The binder discussed here covers a patch of strands and loops, plus a helix near the C-terminus, on a bacterial Cupin 2 conserved barrel domain protein. It is a 64-residue helical minibinder. All structures and binding effects below are computed, and none has been measured.

Target sequence: MHAVQSADIKSFAIGLMNLRPFAGQQLMAVRVDAPKGATAPAHSHPHEQMTLVISGRLRFRVGDEWRELGPLEIVHIPGGVEHEAIMEEDSVFFDLFHPIRADFLQRQAEAGS

Starting binder: SMSKEEFFREYFEAWEEYVNAFMELVEELGEGEIDEEEFEERKEALAEAHRETMAELLERYEES

Folding the sequences together gives this model.
Amino acid sequence: MHAVQSADIKSFAIGLMNLRPFAGQQLMAVRVDAPKGATAPAHSHPHEQMTLVISGRLRFRVGDEWRELGPLEIVHIPGGVEHEAIMEEDSVFFDLFHPIRADFLQRQAEAGS
Amino acid sequence: SMSKEEFFREYFEAWEEYVNAFMELVEELGEGEIDEEEFEERKEALAEAHRETMAELLERYEES
């Protein structure tokens, strides 16, 4: 069994967001901590994604649809679909990926301790 | 040819530039240097430029 407290996972920053990847063999969970006003501007990737909000509030777009997401809400992003997010409050959420974001693991390994 | 490690490095460099440019644009709007119409135009221009960069990067990786 490999279990961790997610806040203890080694992090790296993108803009105002702090990312903490935790990977299995096929699945990855990424804890993201971001302050109000932080933004993941419009982008896409081949990985299928779900975003699960733990606390805070996100204004989230998948394709042509906008929606607000609060605690314990989940959104699905099919692979290749453009999406974006704006933190309306200080937020903690998890991005779940299949397959693993190997790029995130490389960035995590390169981050200084 | 482009290795997987080079692809990831270029991917994150492009993403960092995009996020930084977007945050600068948000700051200009908040300070009143641009209005919402100009913000939306430049936001879309940044998104398009990023899509083009990613498409070119992926093409180079798949061809190598």
């Amino acid at each position: 069994m490999h279990a961790v407290q997610s806040a203890d996972i080694k992090s790296f920053a993108i803009g105002l967001m702090n990312l903490r990847p935790f990977a299995g063999q096929q699945l990855m969970a990424v804890r993201v901590d971001a302050p109000k006003g932080a933004t993941a501007p419009a982008h896409s990737h081949p990985h299928e994604q779900m975003t699960l909000v733990i606390s805070g509030r996100l204004r989230f777009r998948v394709g042509d649809e906008w929606r607000e997401l609060g605690p314990l809400e989940i959104v699905h992003i099919p692979g290749g679909v453009e999406h974006e997010a704006i933190m309306e409050e200080d937020s903690v959420f998890f991005d779940l990926f299949h397959p693993i974001r190997a790029d995130f693991l490389q960035r995590q390994a390169e981050a200084g301790s | 040819s482009m290795s997987k490690e080079e692809f990831f490095r270029e991917y994150f460099e492009a993403w960092e530039e995009y996020v930084n440019a977007f945050m600068e644009l948000v700051e200009e709007l908040g300070e009143g240097e641009i209005d919402e119409e100009e913000f939306e135009e430049r936001k879309e221009a940044l998104a398009e430029a990023h899509r083009e960069t990613m498409a070119e990067l992926l093409e180079r990786y798949e061809e190598s």

Each trial is built on and compared with the reference, meaning the best design so far. Substitutions are always in the binder, and target residues are labelled as such.

## Trial 1: F22L

F22 sits in helix 1. The starting design cannot be placed reliably on the target, so its contacts are unknown. The predicted effect of F22L on binding, judged against the reference, is a reduction. The variant's placement is also uncertain, leaving no structural explanation.

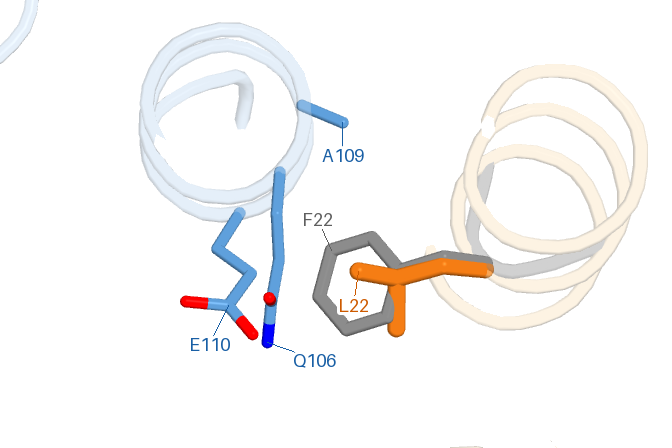
F22L near target Q106, A109 and E110, with the old binder laid onto the new pose (old side chain gray, new one orange, target residues blue). Only one of the repeated predictions is pictured each time, with dashes for its possible hydrogen bonds; the text goes by what most predictions agree on, which may be fewer bonds.

## Trial 2: Y11V and F22L

Two helix 1 aromatics, neither with known partners, become smaller aliphatic residues. Modelling places the pair below the reference. No dependable pose emerges, and since F22L already loses alone, we cannot simply blame the valine.

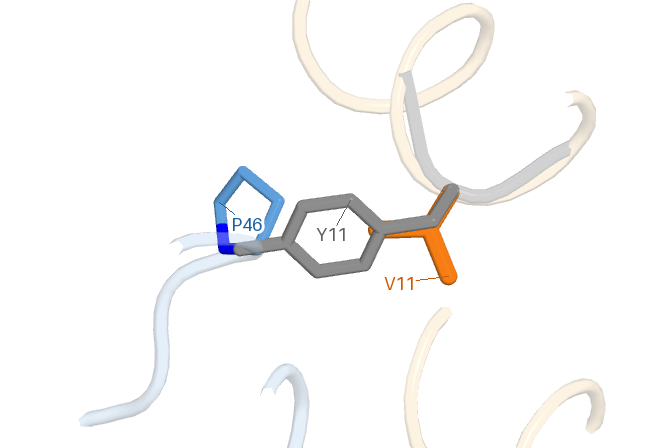
Y11V near target P46, with the old binder superposed on the new pose.

## Trial 3: E5N

E5N removes a negative charge early in helix 1, where the glutamate has no assignable contact. The variant is predicted to leave the binder about as able to bind as before. N5 makes a backbone hydrogen bond to target Q106, apparently without net benefit, and is not kept.

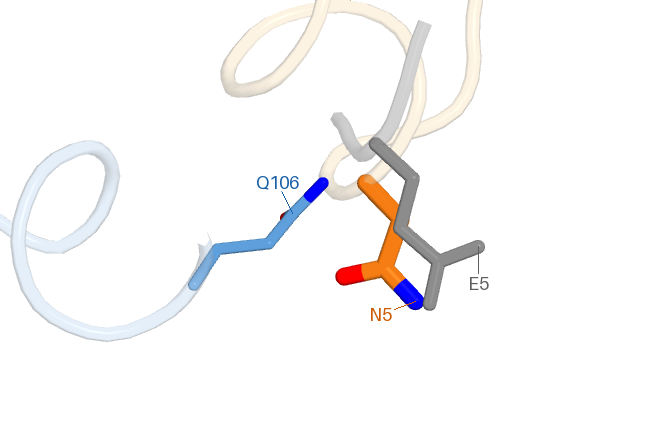
E5N beside target Q106.

## Trial 4: Y18I and R51L

Y18 in helix 1 and R51 in helix 2, both without established contacts, become aliphatic. The calculation flags a possible affinity loss. The binding mode stays unresolved, and the two effects cannot be separated.

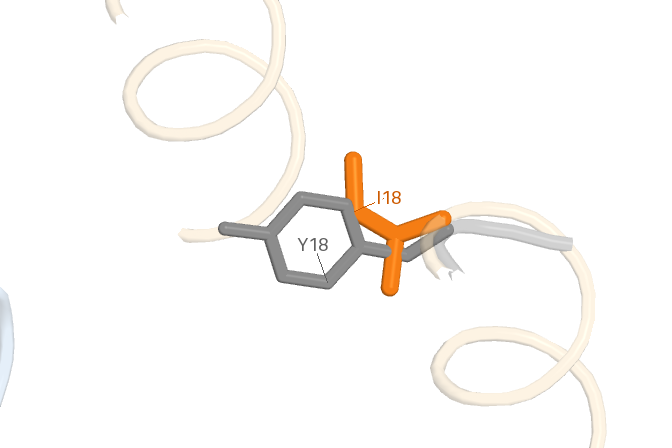
Y18I with the old binder laid onto the new pose and no target residue near enough to draw.

## Trial 5: H50I

H50I replaces a helix 2 histidine whose partners are unknown. Incorporating it is expected to reduce affinity. There is no trustworthy interface to explain why, though β-branched isoleucine can be an awkward fit in a helix.

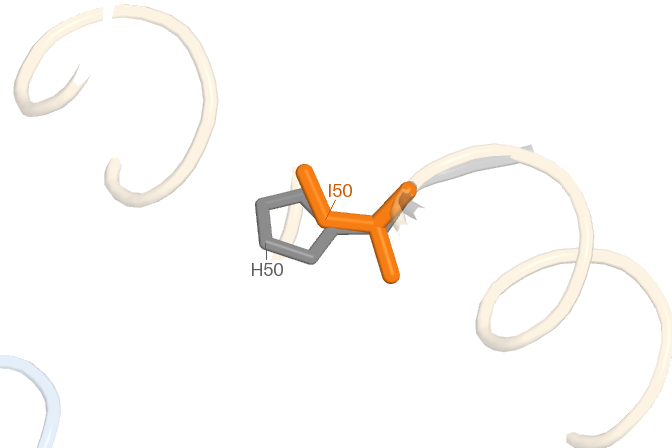
H50I with the old binder superposed on the new pose and no target residue within drawing range.

## Trial 6: Y11Q and R51Y

This trial removes a ring from helix 1 and adds one to helix 2, at positions with no defined contacts. The combination appears detrimental to predicted binding. Its docking is too uncertain to suggest a cause.

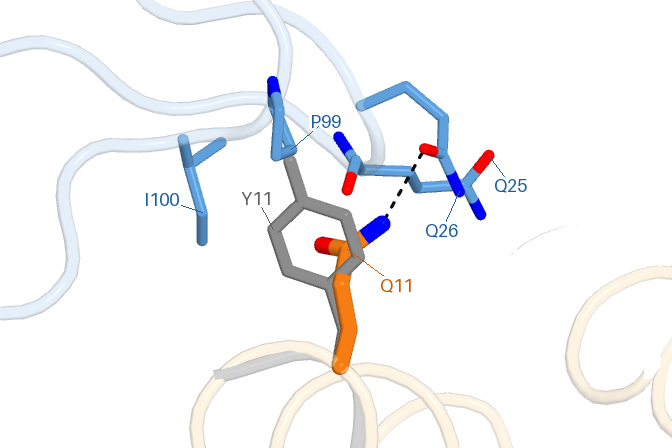
Y11Q near target Q25, Q26, P99 and I100, with the old binder laid onto the new pose.

## Trial 7: Y11D and F22L

Here F22L accompanies an aspartate at position 11, with the partners of both original rings still unknown. The computed effect against the reference is a reduction in binding, again without a reliable pose. Y11 has changed only alongside other residues, so these losses do not show that it is essential.

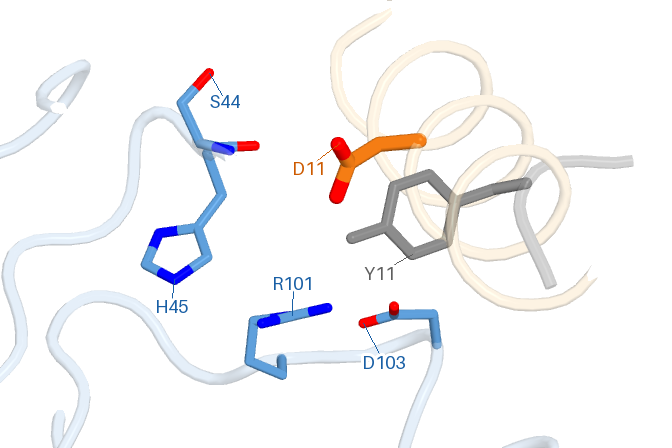
Y11D with target S44, H45, R101 and D103.

## Trial 8: Y18M

Y18, still without assigned contacts, becomes a flexible methionine. The prediction puts this variant below the reference. The ring or its hydroxyl may matter, but no settled interface is available to confirm that.

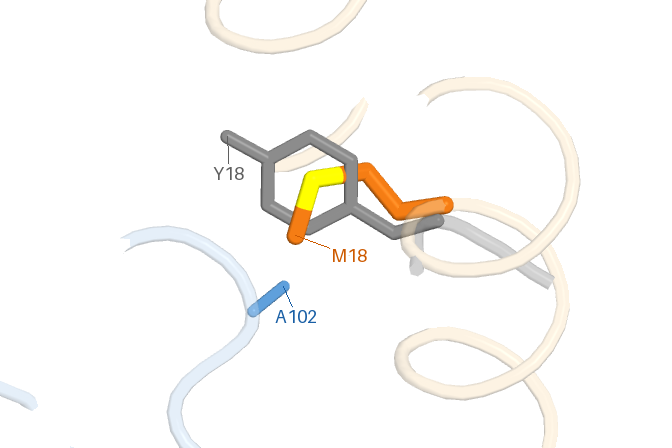
Y18M near target A102, with the old binder superposed on the new pose.

## Trial 9: E13D

E13D shortens an acidic side chain in helix 1 by one methylene. The glutamate has no known partner. The variant is predicted to leave the binder better able to bind.

D13 forms a salt bridge with R107 in the target's helix. Plausibly, the shorter side chain presents the same charge with less flexibility to give up. E13D is carried forward.

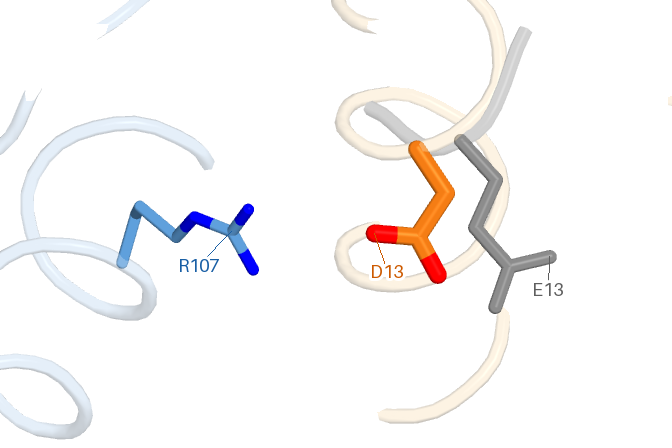
E13D beside target R107.

## Trial 10: A47K

A47, in helix 2, only grazes target A42 and is replaced by lysine. The calculation flags a possible affinity gain, and a large one.

K47 packs against target E82 and forms a salt bridge with it, probably exploiting a loop charge that alanine cannot reach. Helix 1 contacts shift too. Binder Y11 gains a hydrogen bond to target D103, binder F12 packs against that aspartate, and binder E16 hydrogen-bonds to the backbone of target G15. Meanwhile, binder F8, R9 and F12 lose contacts with target A102, E110 and F12, respectively. The benefit may therefore extend beyond the ion pair. A47K joins the reference.

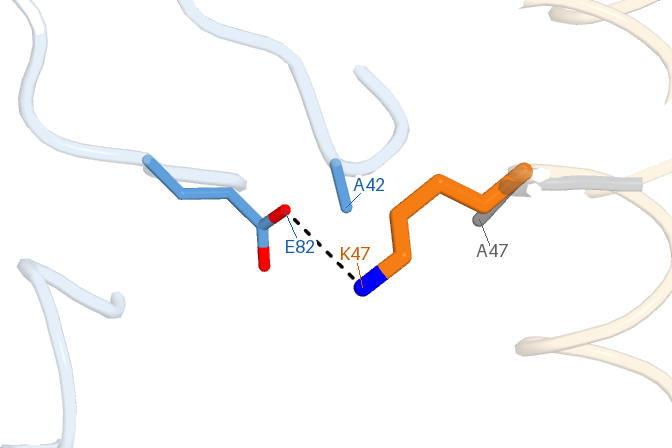
A47K with target A42 and E82.

## Trial 11: K43N

K43N removes a helix 2 lysine that forms a salt bridge with target E84 while lying near the like-charged target R61. Incorporating it is expected to reduce affinity sharply.

The binder no longer docks convincingly. Asparagine is short and neutral, so losing the salt bridge likely outweighs any relief from repulsion. K43 stays.

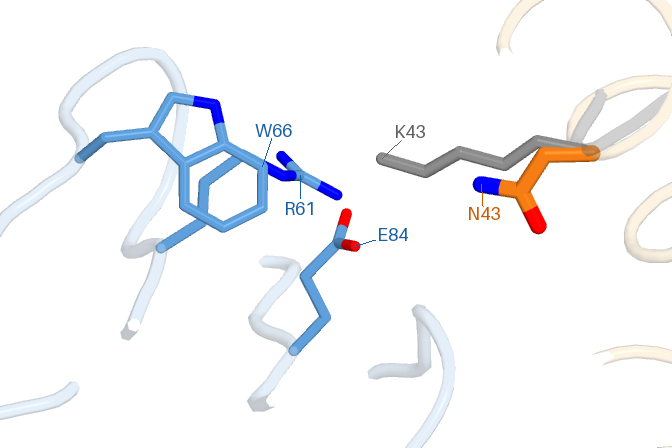
K43N with target R61, W66 and E84, the variant laid onto the earlier design's pose.

## Trial 12: F12L and W15F

Two helix 1 hydrophobes shrink. Binder F12 rests against target I14, D103 and R107, and binder W15 against target H43. The pair appears beneficial to predicted binding.

L12 contacts target D103, F104 and R107, while F15 contacts target I14 and H43. Elsewhere, binder E5 gains packing and a backbone hydrogen bond with target Q106, and binder F8 regains target A102. Binder Y11 lets go of target D103, and binder M23 loosens from target L16. Smaller side chains may let the helix seat better, though neither can be credited alone. Both are kept.

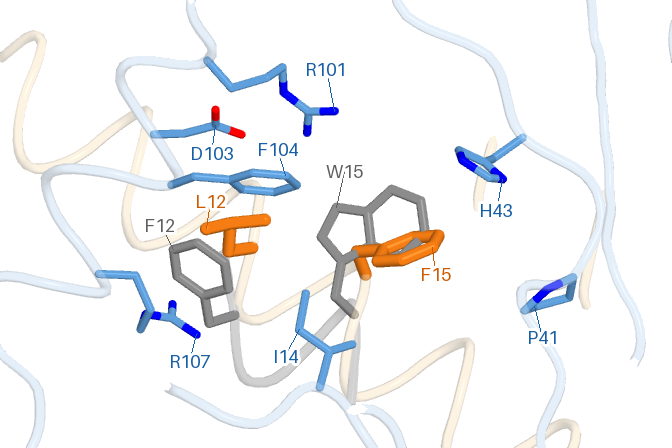
F12L and W15F with target I14, P41, H43, R101, D103, F104 and R107.

## Trial 13: L12Q

L12Q puts an amide where leucine packs against target D103, F104 and R107. The modelled effect, relative to the reference, is a large reduction in binding.

The pose becomes unreliable. Despite its charged neighbours, this site probably needs a nonpolar residue, since burying an amide is costly without hydrogen-bond partners. L12 stays.

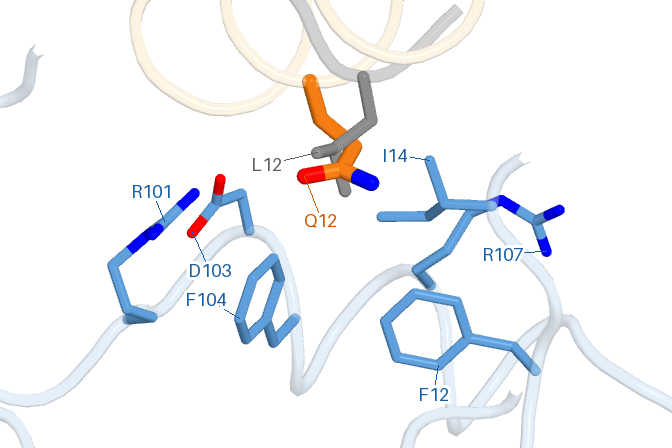
L12Q with target F12, I14, R101, D103, F104 and R107.

## Trial 14: K43H

Histidine replaces K43, which in the current reference only brushes target E84. Modelling places this variant far below the reference.

The new histidine holds no consistent contact with the target. Like asparagine, it is shorter than lysine and mostly uncharged, suggesting that reach and positive charge matter here. The faint original contact does not by itself explain so large a loss. Lysine is retained.

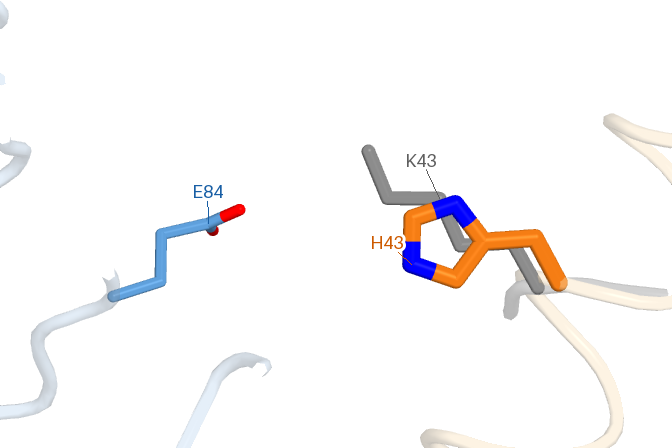
K43H with target E84.

## Trial 15: F22H and M23Q

Two helix 1 neighbours become more polar. F22 lies against target T39 and P41, while M23 makes only glancing contact with target L16, G37 and T39. The variant is predicted to leave the binder better able to bind.

H22 preserves the ring's contacts. Q23 packs against target L16 and A38 and hydrogen-bonds to the backbone of target G37 and T39. An amide satisfying exposed strand backbone is a plausible explanation, but neither substitution is tested alone. Both are carried forward.

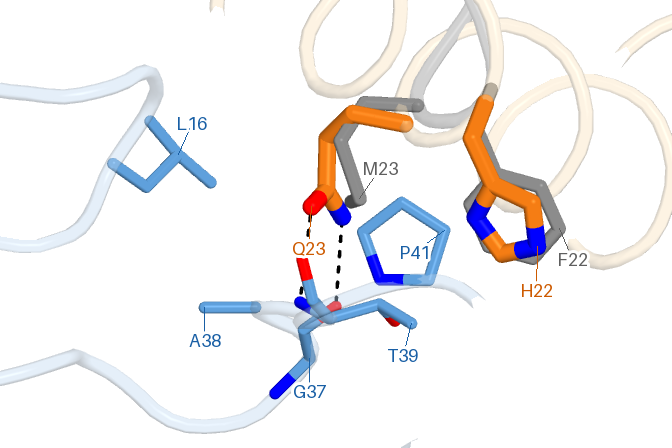
F22H and M23Q with target L16, G37, A38, T39 and P41.

## Trial 16: E5R

E5R reverses the charge of a residue that packs against target Q106 and makes a backbone hydrogen bond to it. The substitution appears inconsequential for predicted binding.

R5 keeps those contacts and adds a salt bridge to target E110. Desolvation and lost flexibility may cancel the attraction. E5 stays.

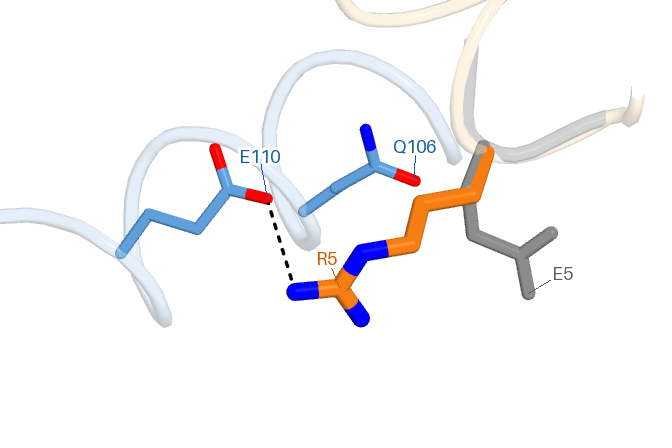
E5R with target Q106 and E110.

## The resulting design

The best design is the one from trial 15, carrying F12L, E13D, W15F, F22H, M23Q and A47K. It is predicted to bind far better than the start, with a confidently modelled interface.

Final binder: SMSKEEFFREYLDAFEEYVNAHQELVEELGEGEIDEEEFEERKEALKEAHRETMAELLERYEES

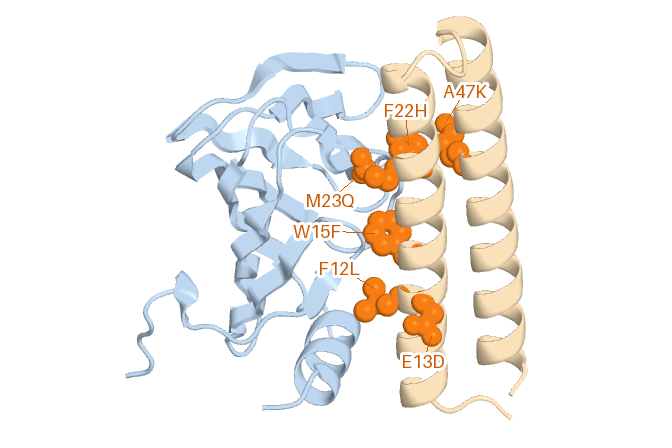
The whole final complex, with the target pale blue, the binder pale orange and side chains that differ from the start as orange spheres.

## What this target wants

Along binder helix 1, the predictions favor a nonpolar stripe. F8 and L12 meet the target helix, F15 covers target I14 and H43, and Y18 and V19 lie against target P41. Leucine at 12 and phenylalanine at 15 are favored as a pair. So are histidine at 22 and glutamine at 23, where an amide can reach the target's backbone.

Around that stripe, they favor complementary charges. Acidic D13 and E16 face target R107, and R9 faces target E110. On helix 2, long basic side chains pair with target acids: K43 with target E84, and K47 and R51 with target E82. Several of these roles, including those of F8, R9, E16 and V19, rest on modelled contacts alone.

An extra salt bridge from position 5 brings no clear predicted gain. The predictions argue most strongly against polar glutamine at 12 and against replacing K43 with a shorter, largely neutral residue.